The starting design is an 83-residue minibinder against a CobE/GbiG C-terminal domain-containing protein from Acetobacteraceae.

Target: MIVGGLGCRLEASPEAMVEVVKQAIATWGLPHCFAVPPFRARHAAVQAVAQFFSLPVRTVDLLALASAQPRCLTHSERARITMGFGSIAEGCALAALGPQGRLLGARLAGEGVTCAFATRAGRVFSR

Starting design: MRTKEEIALEMLRDADKVAGSEALRKLAREVLEEAKRSDDLAEALHMGFFRLARAHPELQAYELVVSFDKNGNVVGARLVRKQ

Computed backbone of the complex, before any changes:
């Protein structure tokens, strides 16, 4: 199960978000769903991604997002100052999967948009 | 007609009823100022409540419900007890 975390500014364009997600899919494969903070669920860029790829969008609890921050690879100073989180896209992907979630890589960024994919490491590859 | 300040105060008064303390009120003033200067009120309200709930665990029994009009403008913010 792969989850695509999304972050964006209020003024972000739908086209920019679709483009960064295309890059993420080329890198990590098709996700099963997207994950966003609750205040972005109605954003046009998020809706456009969900429609373009025909995939559902989930919101994540902000406390879960905060708990995921130590597992994130990238941190934004602006997001940290504004929201207390350094990593929205990575954090949302991890929060949606719970404590066993692992990033497939550092976030990808576009104009006012970010995207990061995570997967559950619950399958024991050594067993 | 409601201002960002009036909407944020609605949420903050709910929080004060649940977890009122000097520490909460100090943090609530910071949340209020952030909401007043924000061009994204829904974001500011959700982040404000998150900061309050992280600092005051009594609030974690509640969720923030943001109300919108048909044009997508924020018109209200209330705390509702989780079931």

The binder sits mainly on its helix 3. There, E43 lies against target F39, H46 against target P38 and F39, M47 against target F39, M83 and F85, and F50 against target L62, L63, A66 and F85. Binder E43 and the loop residue D40 form salt bridges with target R40, and D40 also touches target L10. Farther out, binder Q60 meets target L63, and binder F68 meets target R42.

All structures and outcomes here are computed, and none has been measured. Each step mutates the best design so far and is compared with it.

## Step 1: E43D/F50M

Flag on E43D/F50M: a large predicted affinity loss. No reliable pose emerges. Aspartate shortens the side chain that reaches target R40, while methionine replaces a rigid ring with a flexible chain. Either could be responsible, and neither is kept.

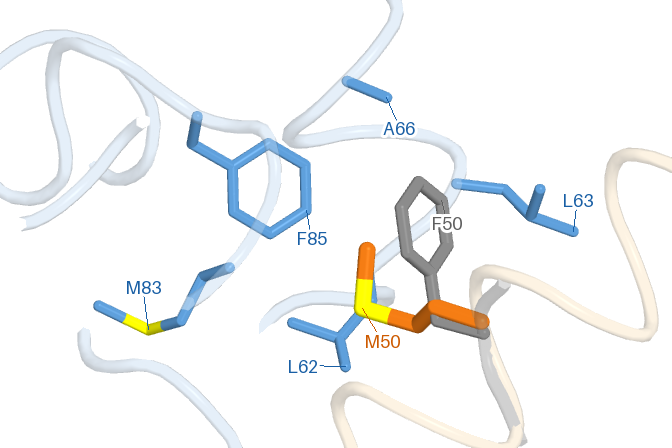
F50M overlaid on the earlier pose near target L62, L63, A66 and F85, with the old side chain gray, the new one orange and target residues blue. Throughout, dashed lines are the polar contacts of just the one model drawn; the text counts only contacts that most of the models share.

## Step 2: F50W

What F50W does, basically, is sharply reduce predicted binding. The complex cannot be modelled with confidence. Tryptophan is still aromatic, but its double ring may be too bulky for the space among target L62, L63, A66 and F85.

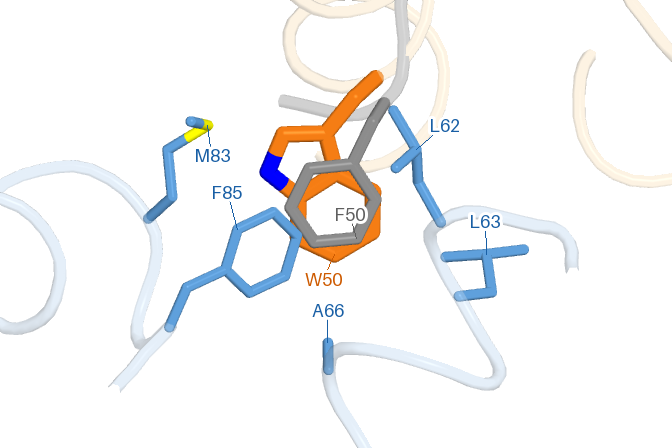
F50W beside target L62, L63, A66 and F85.

## Step 3: F50I

Introducing F50I into the binder greatly lowers its predicted affinity. Again the pose is uncertain. Isoleucine is hydrophobic, but short and branched next to the backbone, so it probably cannot cover the surface that phenylalanine does.

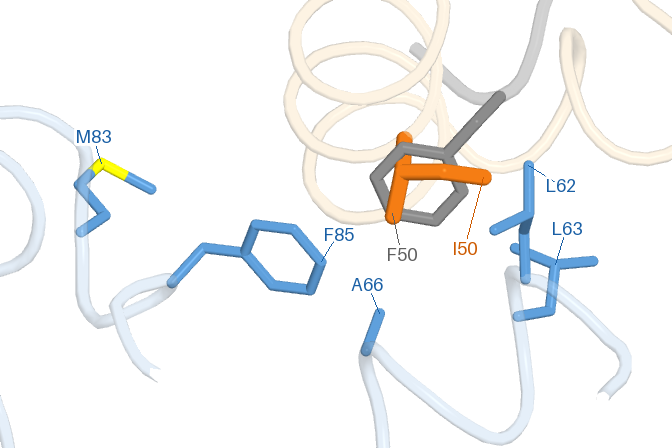
F50I with target L62, L63, A66 and F85.

## Step 4: M47L/F50D

The modelled interaction between the target and the M47L/F50D variant suffers badly. No dependable pose remains. Leucine keeps position 47 nonpolar, whereas aspartate brings a charge to the hydrophobic patch facing position 50. That makes F50D the likelier cause, though this step cannot separate them.

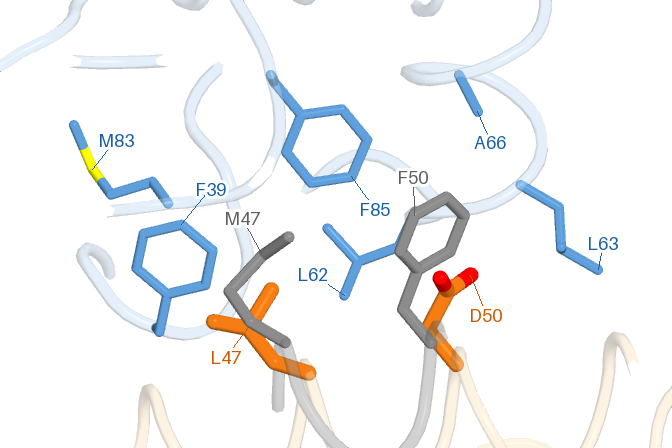
M47L/F50D near target F39, L62, L63, M83 and F85.

## Step 5: F50N

The sequence containing F50N is predicted to bind much more loosely. It has no convincing pose. Asparagine is uncharged, but small and polar, and the target's leucines offer its amide no side-chain hydrogen bonds.

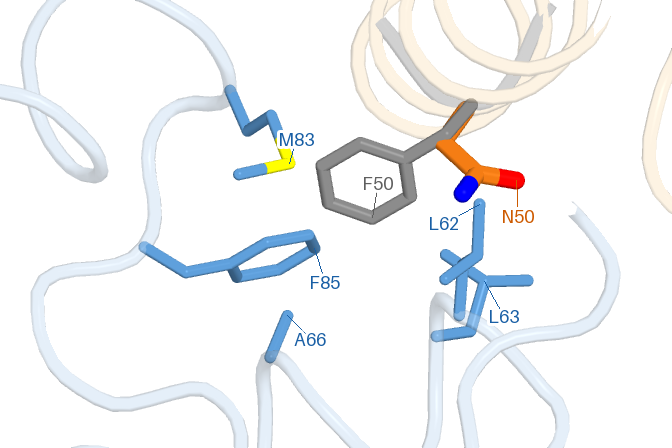
F50N overlaid on the earlier pose, with target L62, L63, A66 and F85.

## Step 6: M47L

Flag on M47L: a possible no-op for predicted affinity. Leucine touches target F39, M83 and F85 just as methionine does, suggesting that a similar nonpolar side chain will serve. It also points to F50D as the trouble in step 4. With nothing gained, M47 stays.

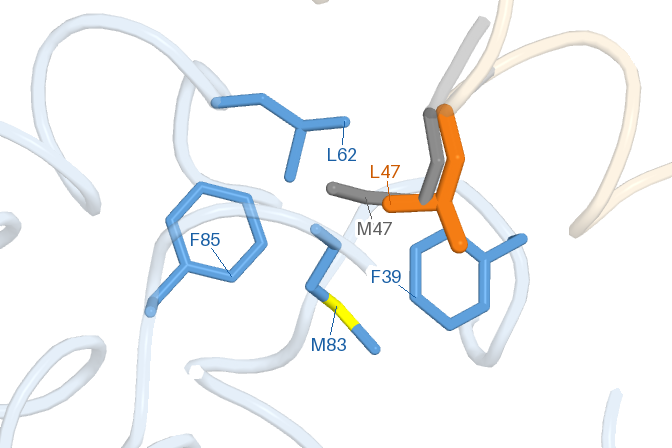
M47L beside target F39, M83 and F85.

## Step 7: M47Q

What M47Q does is reduce predicted binding. Glutamine makes a hydrogen bond to the backbone of target M83 but gives up methionine's packing against target F39, M83 and F85. The polar bond apparently does not repay the lost hydrophobic contact.

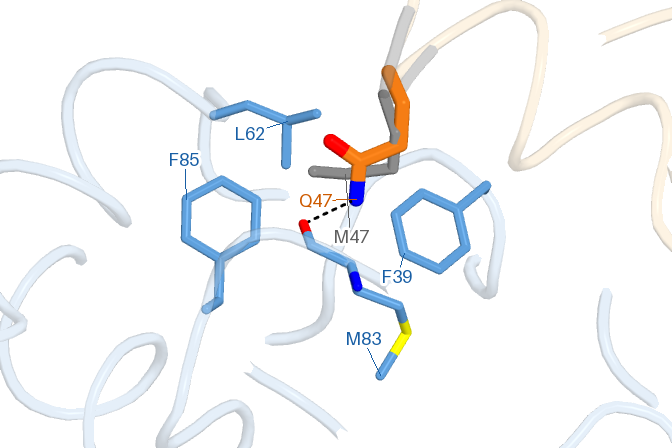
M47Q near target F39, M83 and F85.

## Step 8: H46V

Introducing H46V lowers predicted affinity steeply. The binder no longer docks with any certainty. Histidine rests its flat ring against target P38 and F39, and valine probably lacks both the reach and the shape to replace it.

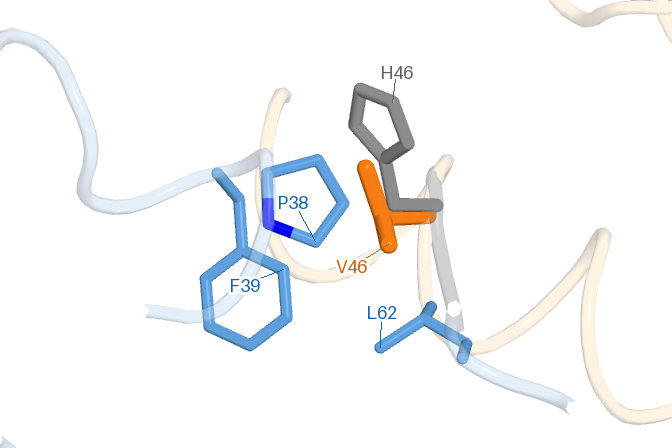
H46V overlaid on the earlier pose, with target P38, F39 and L62.

## Step 9: A42E/F50N

The predicted interaction with the A42E/F50N variant suffers heavily. No trustworthy pose is found. Binder A42, on helix 3, only grazes target F39, and glutamate would put a charge near that ring. F50N already has this effect alone, so we learn little about A42E.

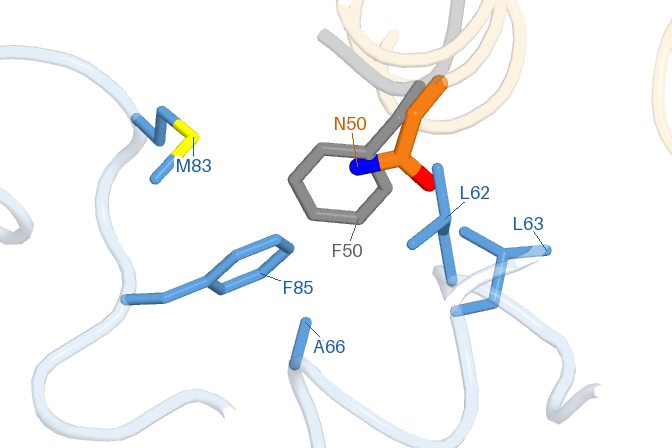
F50N with target L62, L63, A66 and F85.

## Step 10: E43D/F50L

The sequence containing E43D/F50L is expected to bind far more loosely. Its placement on the target is unresolved. Both changes look conservative, yet one shortens the partner of target R40 and the other removes the ring facing target F85. Their effects cannot be separated here.

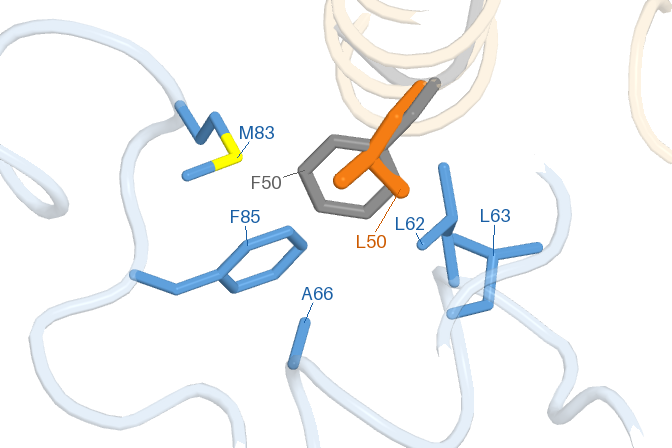
F50L overlaid on the earlier pose, near target L62, L63, A66 and F85.

## Step 11: D39A

Flag on D39A: a predicted affinity gain. This binder loop position only brushes target L10, before and after. Removing a charge beside a leucine may help, and binder R54, on helix 3, now rests against target L63, but the local contacts do not explain the gain. D39A is carried forward.

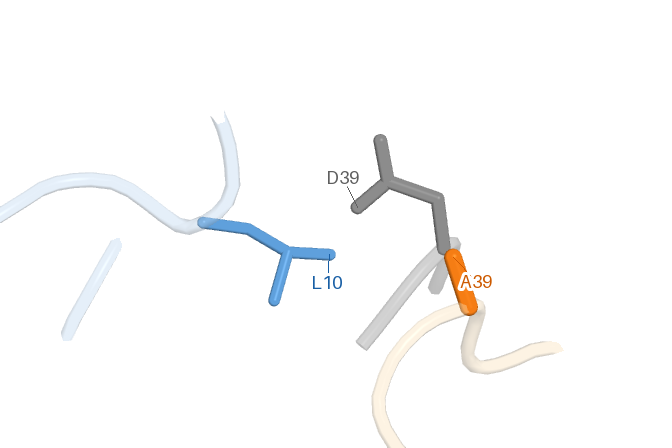
D39A beside target L10.

## Step 12: A42V/F50Q

What A42V/F50Q does is cut predicted binding severely. The model gives no reliable pose. Valine adds bulk near target F39, while glutamine puts an amide against the target's leucine patch. Earlier polar replacements make F50Q the natural suspect, but it is not isolated.

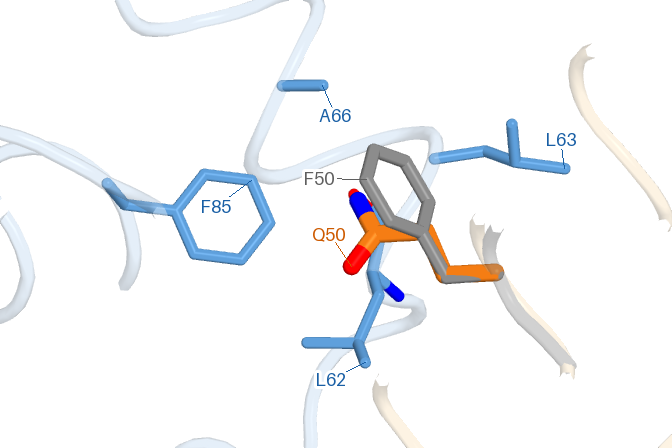
F50Q overlaid on the earlier pose, with target L62, L63, A66 and F85.

## Step 13: M47V/L52M

Introducing M47V/L52M keeps predicted affinity about where it is. In the best design so far, M47 lies against target F85, whereas the shorter valine just skims target L62 and M83. Binder position 52, also on helix 3, makes no consistent target contact with either residue. Binder E43 picks up target M83 and loses its salt bridge to target R40. Position 47 seems to tolerate a smaller nonpolar group, but the pair is not kept.

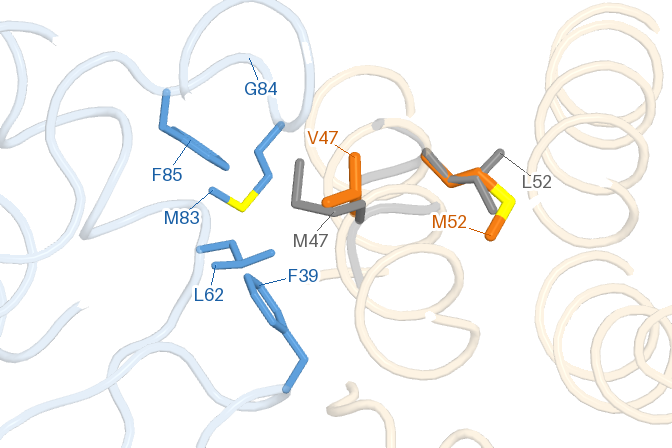
M47V/L52M, with target F39, L62, M83 and F85.

## Step 14: F50L

The modelled interaction with the F50L variant suffers. Leucine still reaches target L62, L63 and F85 but misses target A66, and binder H46 gains contact with target L62. Leucine seems to fill only part of the ring's space. The loss is milder than in step 10, though this variant both lacks E43D and carries D39A.

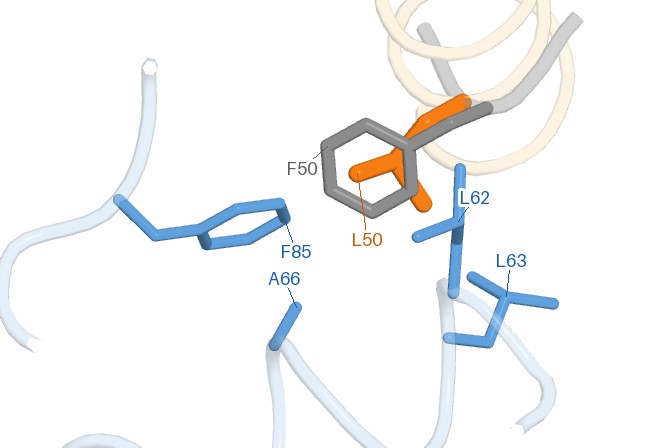
F50L among target L62, L63, A66 and F85.

## Step 15: E43Q/H46Y

The sequence containing E43Q/H46Y is predicted to bind more tightly. Q43 stays against target F39 but gives up the salt bridge to target R40, and the one between binder K82 and target D61 also disappears. Y46 meets target P38 and F39, as histidine does. A larger ring may cover them better, or a neutral amide may suit the neighbouring phenylalanine. Neither mutation can claim the credit alone, and both are carried forward.

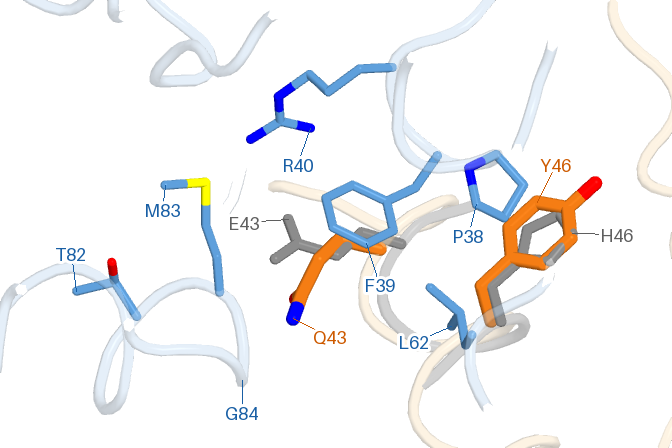
E43Q/H46Y near target P38, F39, R40 and M83.

## Step 16: Y46M

Flag on Y46M: a large predicted affinity loss. Methionine still touches target P38 and F39, and binder Q43 gains a hydrogen bond to the backbone of target T82. However, binder R54 and Q60 both lose target L63. Together with H46V, this suggests that a ring at position 46 helps seat the wider interface.

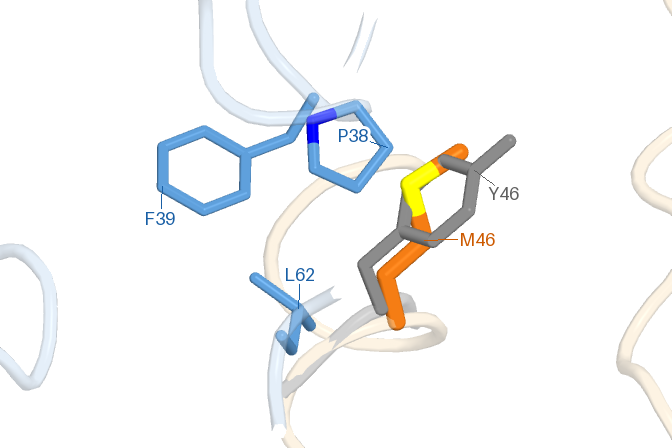
Y46M beside target P38, F39 and L62.

## Step 17: F50Y

What F50Y does, basically, is leave predicted binding about as it was. Tyrosine keeps the contacts with target L62, L63, A66 and F85, and binder M47 adds target G84. The six-membered ring appears to be what fits, with the hydroxyl tolerated but unrewarded. F50 stays.

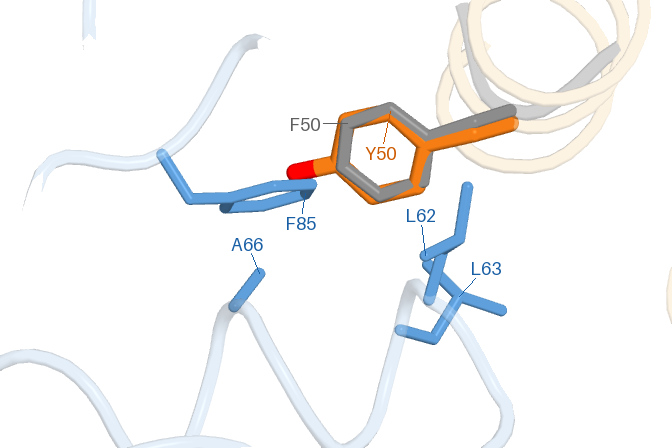
F50Y among target L62, L63, A66 and F85.

## Step 18: M47R

Introducing M47R lowers predicted affinity drastically. No credible pose survives. Arginine replaces the methionine lying against target F85 with a long, charged side chain, which is probably costly to bury on this hydrophobic surface.

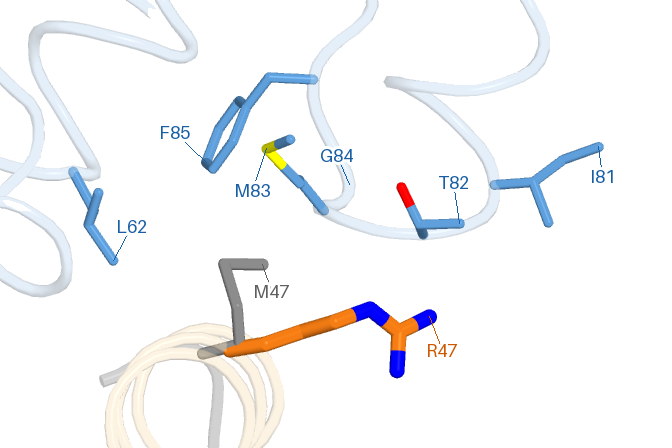
M47R near target L62, M83, G84 and F85.

## Step 19: A42V

The predicted interaction between the target and the A42V variant benefits. Alanine already lies against target F39 in the best design so far, and valine plausibly offers that ring more nonpolar surface. Binder Q43 also gains the hydrogen bond to the backbone of target T82, though step 16 shows that this bond guarantees nothing. A42V is kept, which strengthens the suspicion of F50Q in step 12.

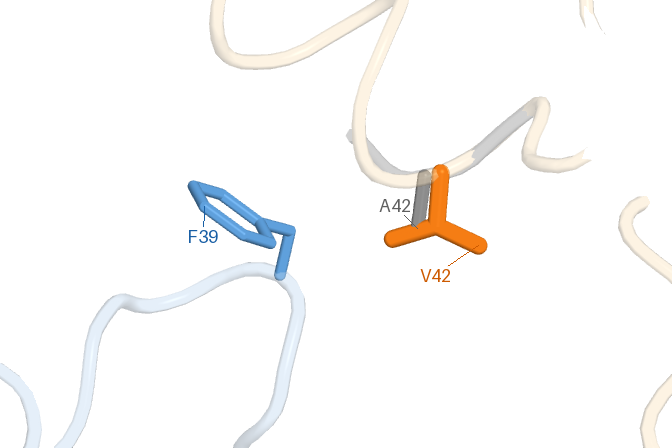
A42V beside target F39.

## The final design

The best design overall carries D39A/A42V/E43Q/H46Y. Its interface is confidently modelled, and it is predicted to bind far better than the starting design.

Final design: MRTKEEIALEMLRDADKVAGSEALRKLAREVLEEAKRSADLVQALYMGFFRLARAHPELQAYELVVSFDKNGNVVGARLVRKQ

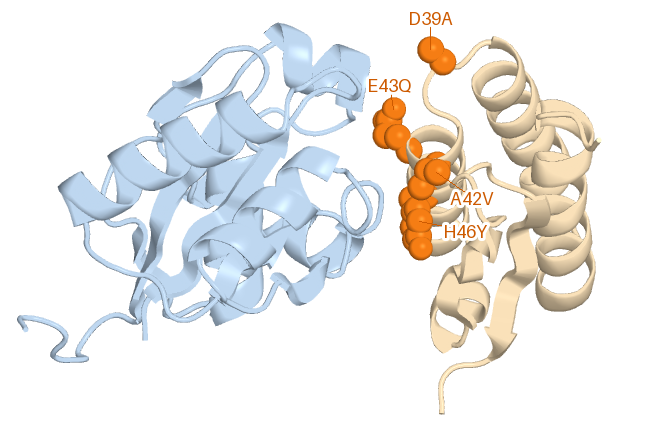
The final complex, with the target pale blue, the binder pale orange and the side chains that differ from the start as orange spheres.

## What this target wants

The predictions favor a largely nonpolar helix face, with rings at two positions. Binder position 50, against target L62, L63, A66 and F85, wants phenylalanine or tyrosine. Leucine is a partial substitute, while isoleucine, tryptophan and polar side chains fare much worse. Binder position 46, against target P38 and F39, does well with histidine or tyrosine and poorly with valine or methionine.

Binder position 47, beside target F85, accepts methionine, leucine and apparently valine, but disfavors glutamine and especially arginine. Near target F39, the predictions prefer valine to alanine at binder position 42, and glutamine suits position 43 when paired with Y46. In the binder's loop, alanine is favored over aspartate at position 39.

The salt bridge from binder position 43 to target R40 appears dispensable. The one from binder D40 persists, as do the contacts of binder Q60 and F68, but these residues and binder R54 are never mutated, so their worth is untested. Above all, the predictions favor keeping both rings and keeping polar or charged replacements out of binder positions 47 and 50, apart from tyrosine's hydroxyl at 50.